Target, an XRE-family helix-turn-helix DNA-binding transcriptional regulator from Bacteroidota (possibly one domain of it): MIYICQFVVMAQFDRKIIGENIKALREASGLSQQDFSHLVEISRRSIANIEAGNGGNNLDLLDRISTFFNVKIADILKKEINLTLNFRENLLSYHKNNEPLLILLNKQPNITYAIKYKLLKSDFLDTPKEVNEIKSFFAQYGWKYLGTSISNALKREQDKIIVTRHELKRNTNIYSKTGKIIPTESQ

Starting design, a 65-residue minibinder: MDEIYYEVTSPEDAERAFRELMKRYREKGMDDDEIILQLLYILSQLDDPEQAEFLYKIIKRLFKQ

In silico complex, binder last:
Amino acid sequence: MIYICQFVVMAQFDRKIIGENIKALREASGLSQQDFSHLVEISRRSIANIEAGNGGNNLDLLDRISTFFNVKIADILKKEINLTLNFRENLLSYHKNNEPLLILLNKQPNITYAIKYKLLKSDFLDTPKEVNEIKSFFAQYGWKYLGTSISNALKREQDKIIVTRHELKRNTNIYSKTGKIIPTESQ
Amino acid sequence: MDEIYYEVTSPEDAERAFRELMKRYREKGMDDDEIILQLLYILSQLDDPEQAEFLYKIIKRLFKQ
């Protein structure tokens, strides 16, 4: 028995929820918008619009996306989709007979994935690090990112990354993980 | 019309309930895109994900997906 409760048109669904969840799924997969658009056969412009909260009402596109990620529609509709740490690995296994997808997913993931799902999930930034040390951290996975790509991506994680100046090296930033904790500097 | 409850025991009951909701939304001036978002909102409020998946299939059928 299912009860459907209807309010007066006061409670509008926020398309940003769908967009943020789809963006989170794509980033957890290590896919660029362009590679993702090719894999799901949706234009890159449509992907960008959906992720920005200006789409999500096209049921055919929503169905393609949920099927590609192997997620239920209910998960996409709820605030803050709950993603496992192994989502990318599970996605590769789910699509193991899809060779074009495996070629795209097995190449070097984008810098957003590398930071969010490898660097920040490790203890590497529990102590301060320079960009060159972070490059060496990624080199252990066989990944090469430009130093400017790393620093720009770290700025996008401002709630989780503290940037300070190196005391001994001029014009050198050091990065450490603290989340919402503001570090106290002793003199 | 603060709350309207539909007792749904079959796919036909679900389809009938959604058609009535769609009619009410159209009378309020909503277009198909707005109506779809309202129906997805209803699904987002369900506690049972299997019920949400079932009703989602009905919604897709109503919009000839």

The site combined the target's N-terminal loop, M1 to F13, with a largely nonpolar patch around L59, I73 and L77, bordered by N57, D60, D63 and K72. The binder met it with its own N-terminal loop and three helices. Every structure and effect reported here came from computer prediction of the interface, not from measurement.

Each mutant was compared with the template, the best design up to that point. Substitutions always refer to the binder.

## Mutant 1: V8->W, K28->L, Y41->L

Loop residue V8 packed against target I2 and shared a backbone hydrogen bond with it. K28 in helix 1 grazed target V8, and Y41 in helix 2 lay against target F13. Compared with the template, the mutant was predicted to preserve affinity and was not kept. W8 and L28 found no steady partner, L41 still met F13, and binder E50 gained a salt bridge to target K72. Losses and gains may have offset each other.

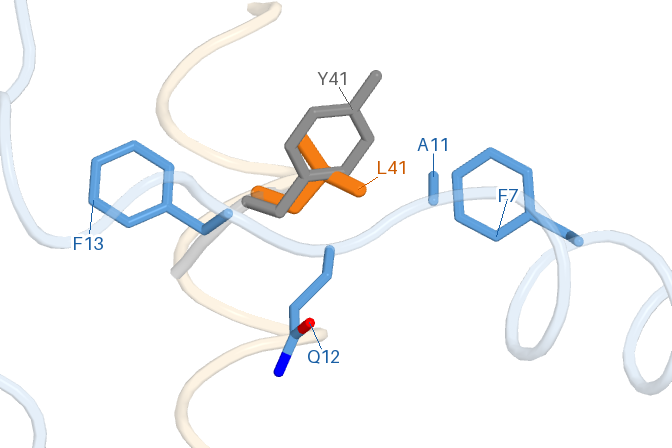
Y41->L beside target F7, A11, Q12 and F13, with the old side chain gray, the new one orange and target residues blue. Each close-up shows one of several predicted models, with close polar atoms joined by dashes; the text follows the consensus of the predictions, so the two can differ.

## Mutant 2: L37->M

L37 in helix 2 packed against target F13, R15 and N57. Bearing methionine there, the binder was modelled to bind with about the same strength, and the template stayed. M37 reached the same residues, as suits a hydrophobic side chain of similar size. The E50 bridge to target K72 reappeared without evident benefit.

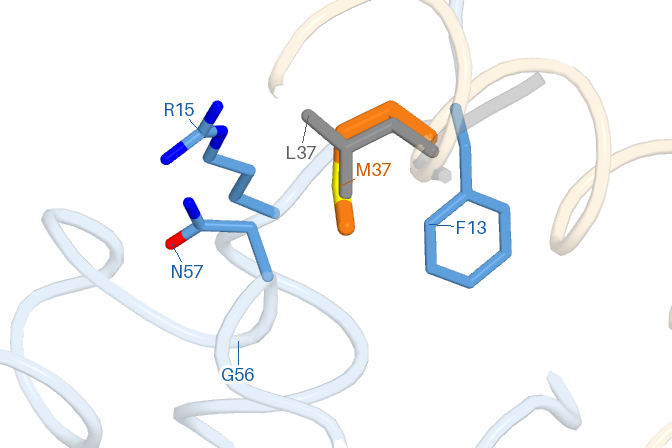
L37->M with target F13, R15, G56 and N57.

## Mutant 3: A52->V

A52 in helix 3 only brushed target I73 and A74. Predicted affinity went up, and the mutant became the template. V52 packed against A74, and binder Y56 gained a hydrogen bond to the backbone of target L59. Valine's extra methyl groups probably filled space that alanine had left open.

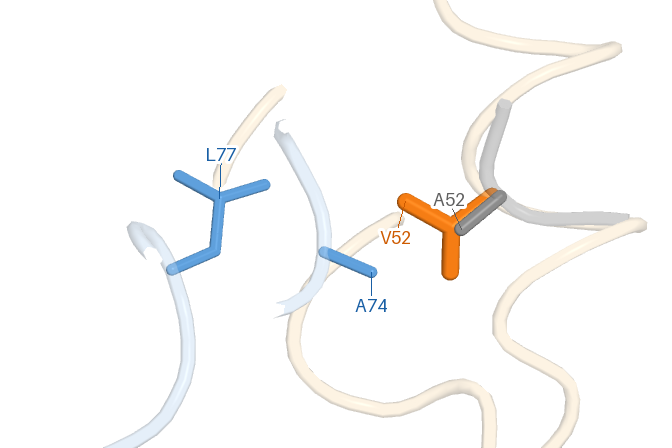
A52->V with target A74 and L77.

## Mutant 4: E7->W, L40->W, E53->Y

Loop residue E7 touched target M1, and L40 in helix 2 packed against target L77. E53 in helix 3 lay against target K72 and hydrogen-bonded to the backbone of I73 and A74. Versus the template, the mutant was predicted to bind far worse and was discarded. It could not be placed reliably on the target, so its contacts were unknown. Tryptophan may have been too large at position 40, or tyrosine unable to replace the hydrogen bonds of E53, but no substitution could be blamed individually.

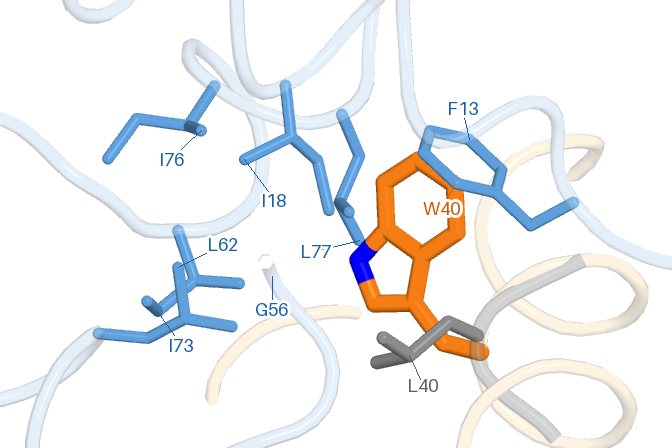
L40->W, laid onto the template's pose, among target F13, I18, G56, L62, I73, I76 and L77.

## Mutant 5: I4->T, V8->W, Y41->L

Loop residues I4 and V8 made backbone hydrogen bonds with target Q6 and I2, respectively, while Y41 covered target A11, Q12 and F13. The computed result was a loss of binding, and the template stayed. T4 and W8 had no lasting contact, and L41 retained only F13. Binder D33 also lost its bond to target N57, and K60 its packing on target L59. Weaker pairing between the two loops was a plausible cause. Mutant 1 had tolerated V8->W and Y41->L, which cast suspicion on I4->T, although the backgrounds differed.

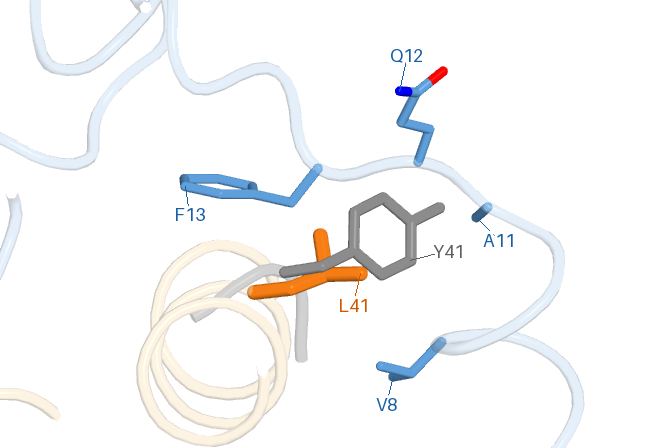
Y41->L with target V8, A11, Q12 and F13.

## Mutant 6: M30->L

M30, in the loop after helix 1, packed against target M10. The substitution was predicted to preserve affinity and was not carried forward. L30 kept that nonpolar contact. Binder Y56 lost its hydrogen bond to target L59 and K60 its packing there, apparently at little cost.

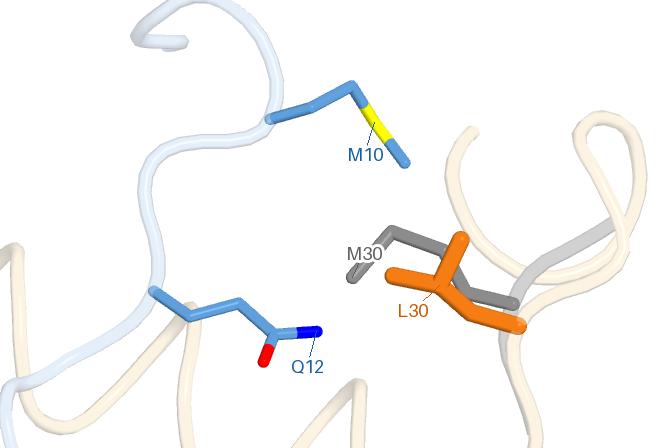
M30->L with target M10 and Q12.

## Mutant 7: E7->G

E7 rested against target M1. With glycine in its place, the binder was expected to bind about as strongly, so the template stayed. G7 only skimmed target M1, I2 and Y3, while binder V8 gained packing on target I4. The glutamate side chain seemed to contribute little.

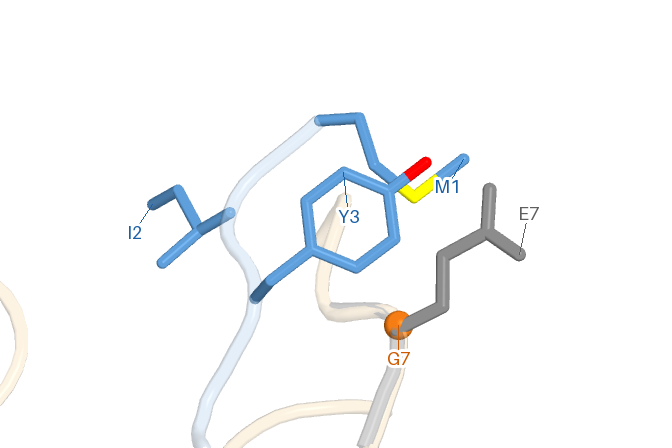
E7->G with target M1, I2 and Y3.

## Mutant 8: Y56->R

Y56 in helix 3 packed against target L59 and I73 and hydrogen-bonded to the L59 backbone. Predicted affinity fell steeply, and the mutant was dropped. R56 formed a salt bridge with target D63 but gave up the tyrosine's contacts, and the binder shifted. Its N-terminal loop now met target V8 and V9, while D33 and I36 lost target N57 and L40 lost target L77. A charge pair was apparently a poor substitute for a ring covering hydrophobic side chains.

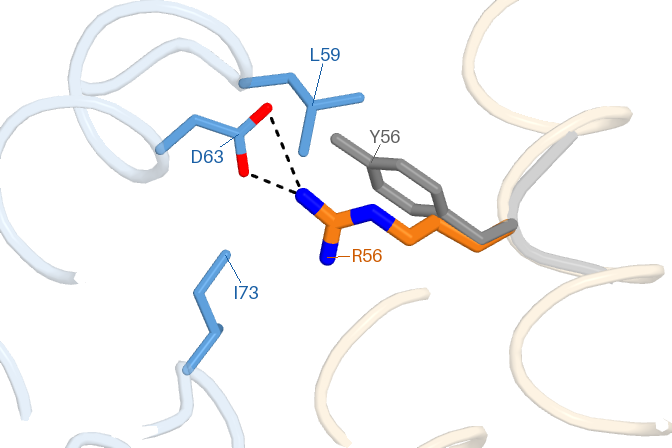
Y56->R with target L59, D63 and I73, the old binder laid onto the new pose.

## Mutant 9: Y56->F

Y56 offered its ring to target L59 and I73, along with its hydrogen bond to the L59 backbone. Versus the template, Y56->F was predicted to bind better, and it became the new template. F56 packed against target L59, D63 and I73. Binder L37 also gained contact with target Q12, L40 with L59, and V52 with I73. The hydrogen bond was evidently dispensable, and removing the hydroxyl probably let the nonpolar surfaces settle closer together.

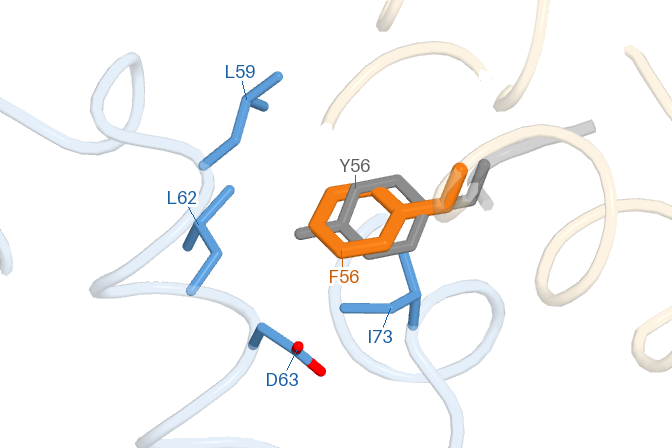
Y56->F with target L59, L62, D63 and I73.

## Mutant 10: R24->A

R24 in helix 1 made only glancing contact with target Q6. The computed result was essentially no change in binding, and the template stayed. A24 was similarly marginal, suggesting that the long, charged side chain had done little at the interface.

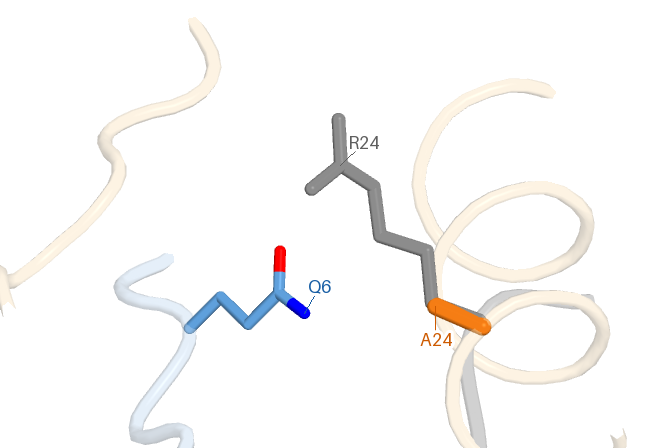
R24->A with target Q6.

## Mutant 11: Y25->F, Q38->K, F56->H

Y25 in helix 1 grazed target Q6, Q38 in helix 2 hydrogen-bonded to the backbone of target A11, and F56 packed against target L59, D63 and I73. Together the substitutions were predicted to reduce affinity, and none was kept. F25 had no steady contact, K38 bonded to the target M10 backbone and packed on A11 and Q12, and H56 retained the phenylalanine's partners. Binder I59 gained contact with target L59, but L40 lost it, and K60 stopped packing on target D63. A smaller, more polar ring at 56 may have suited the hydrophobic patch less well, though its effect was not isolated.

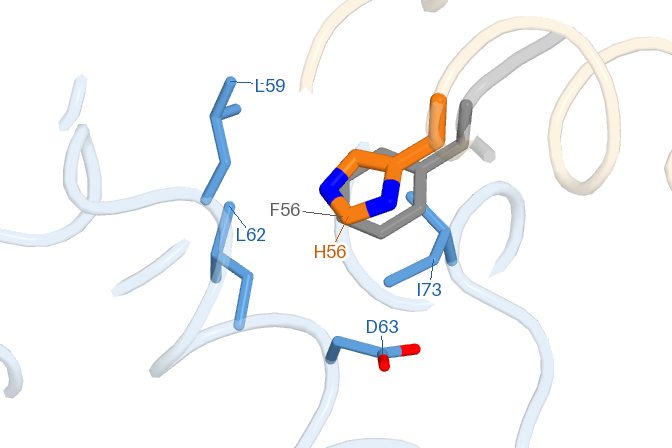
F56->H with target L59, L62, D63 and I73.

## Mutant 12: E3->F

E3, in the N-terminal loop, packed against target C5. Bearing phenylalanine there, the binder was modelled to bind with similar strength, and the template stayed. F3 only brushed target Q6, F7 and V8, so the ring apparently found no pocket to fill.

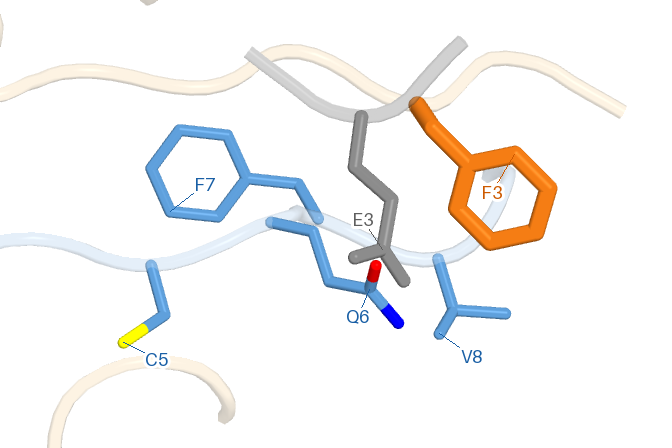
E3->F with target C5, Q6, F7 and V8.

## Mutant 13: S44->M

S44 in helix 2 sat against target F13. Predicted affinity went down, and the mutant was set aside. M44 reached both F13 and target L77, but binder L37 lost its packing on target Q12 and K60 on target D63. The longer side chain may have wedged the surfaces apart.

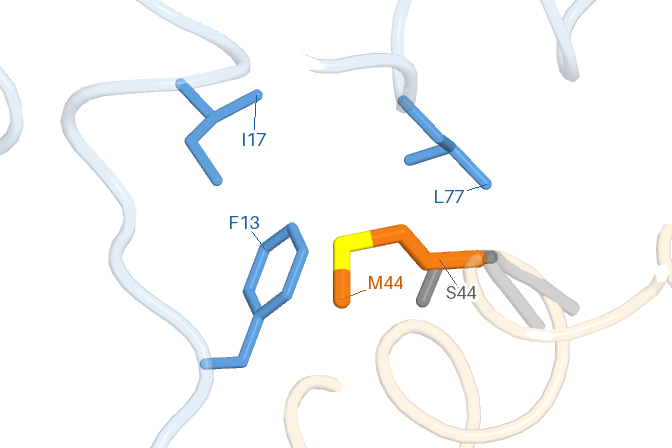
S44->M with target F13, I17 and L77.

## Mutant 14: E7->P

E7 again lay against target M1. Versus the template, E7->P was predicted to bind about equally well and was not adopted. P7 packed against target M1 and Y3. Since both flexible glycine and rigid proline were tolerated, this position seemed to demand little.

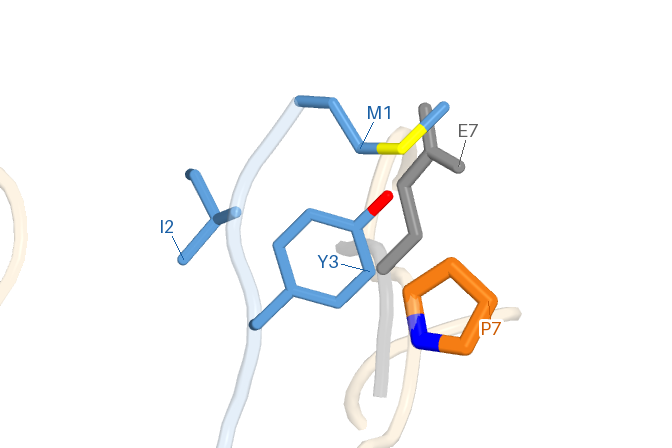
E7->P with target M1, I2 and Y3.

## Mutant 15: I4->P, F63->M, Q65->E

I4 packed against target Q6 and shared a backbone hydrogen bond with it. F63 in helix 3 grazed target L59, and the terminal Q65 had no steady partner. The computed result was a gain in binding, and all three substitutions entered the template. P4 made its packing and backbone bond with target F7 instead, and binder F56 extended to target L62. M63 remained marginal and E65 unengaged. Proline may have stiffened the loop in a favorable alignment, but the gain belonged to the set as a whole.

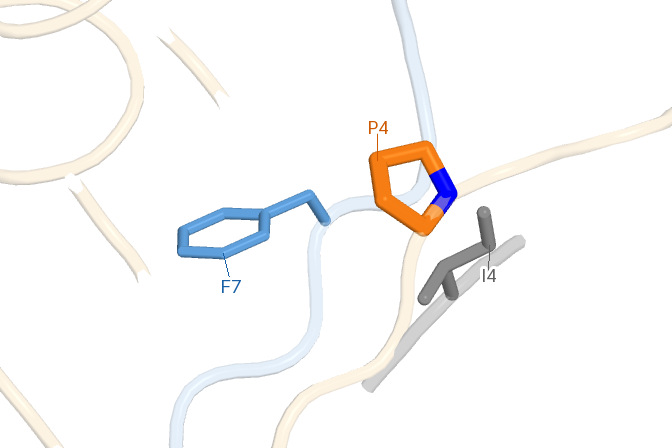
I4->P with target F7, the old binder laid onto the new pose.

## Mutant 16: D2->K

D2, near the N-terminus, had no consistent contact with the target. The substitution was predicted to preserve affinity, and the template stayed. K2 was equally unengaged, which probably explained why reversing the charge mattered so little.

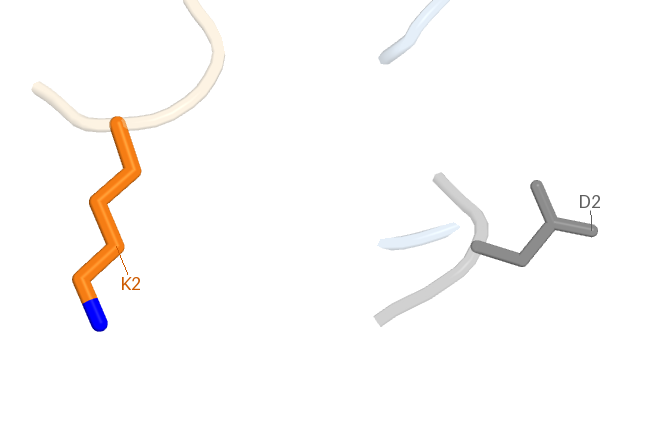
D2->K, the old binder laid onto the new pose, with no target residue close enough to draw.

## Mutant 17: D2->K, I42->Q, K57->Q

I42 in helix 2 packed against target F7, while D2 and helix 3 residue K57 had no steady partners. With these substitutions the binder was expected to bind with much the same strength, and they were not kept. K2 stayed free, Q42 only skimmed target Q6, F7 and V8, and Q57 hydrogen-bonded to target D63. The new bond may have offset the lost packing, or neither mattered much.

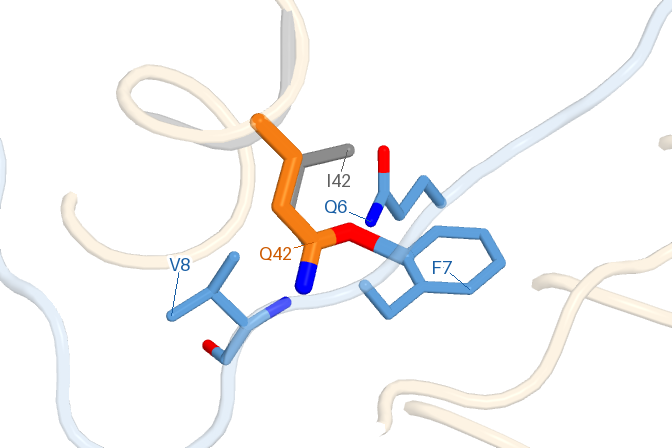
I42->Q with target Q6, F7 and V8.

## The best design

Mutant 15 was the best overall, carrying I4->P, A52->V, Y56->F, F63->M and Q65->E. Its modelled interface was confident, and it was predicted to bind far better than the starting design.

Final sequence: MDEPYYEVTSPEDAERAFRELMKRYREKGMDDDEIILQLLYILSQLDDPEQVEFLFKIIKRLMKE

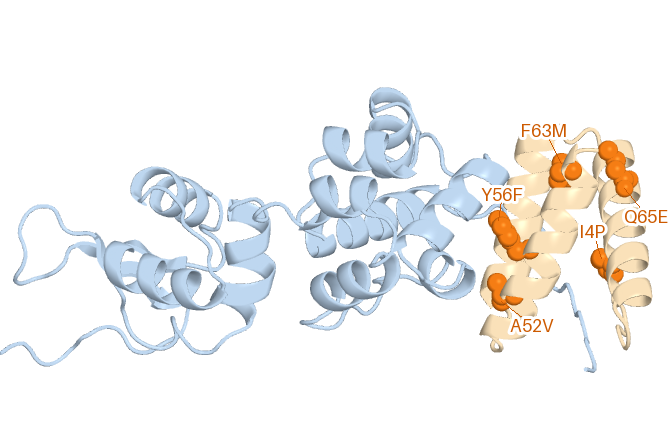
The whole final complex, with the target pale blue, the binder pale orange and side chains that differ from the start as orange spheres.

## What the target wanted

The predictions favored close nonpolar packing on target L59, L62, I73, A74 and L77. The clearest preferences were valine over alanine at binder position 52 and phenylalanine over tyrosine or arginine at 56. In helix 2, hydrophobic L37, L40 and Y41 surrounded target F13, with methionine also acceptable at 37 and small serine preferred to methionine at 44.

In the best model, binder P4, Y6, V8 and T9 paired through backbone hydrogen bonds with the target loop from Y3 to F7. Polar residues lined the edges: binder D33 met target N57, E50 and E53 lay by K72, and K60 and K64 paired with the acidic D60/D63 patch. Their individual value was not established. Binder positions 2, 3, 7 and 24 tolerated very different side chains.

The predictions argued against trading the ring at 56 for a salt bridge and against methionine's bulk at 44. With less certainty, because they came in combinations, they also disfavored histidine at 56, threonine at 4, and large aromatics introduced together at 7, 40 and 53.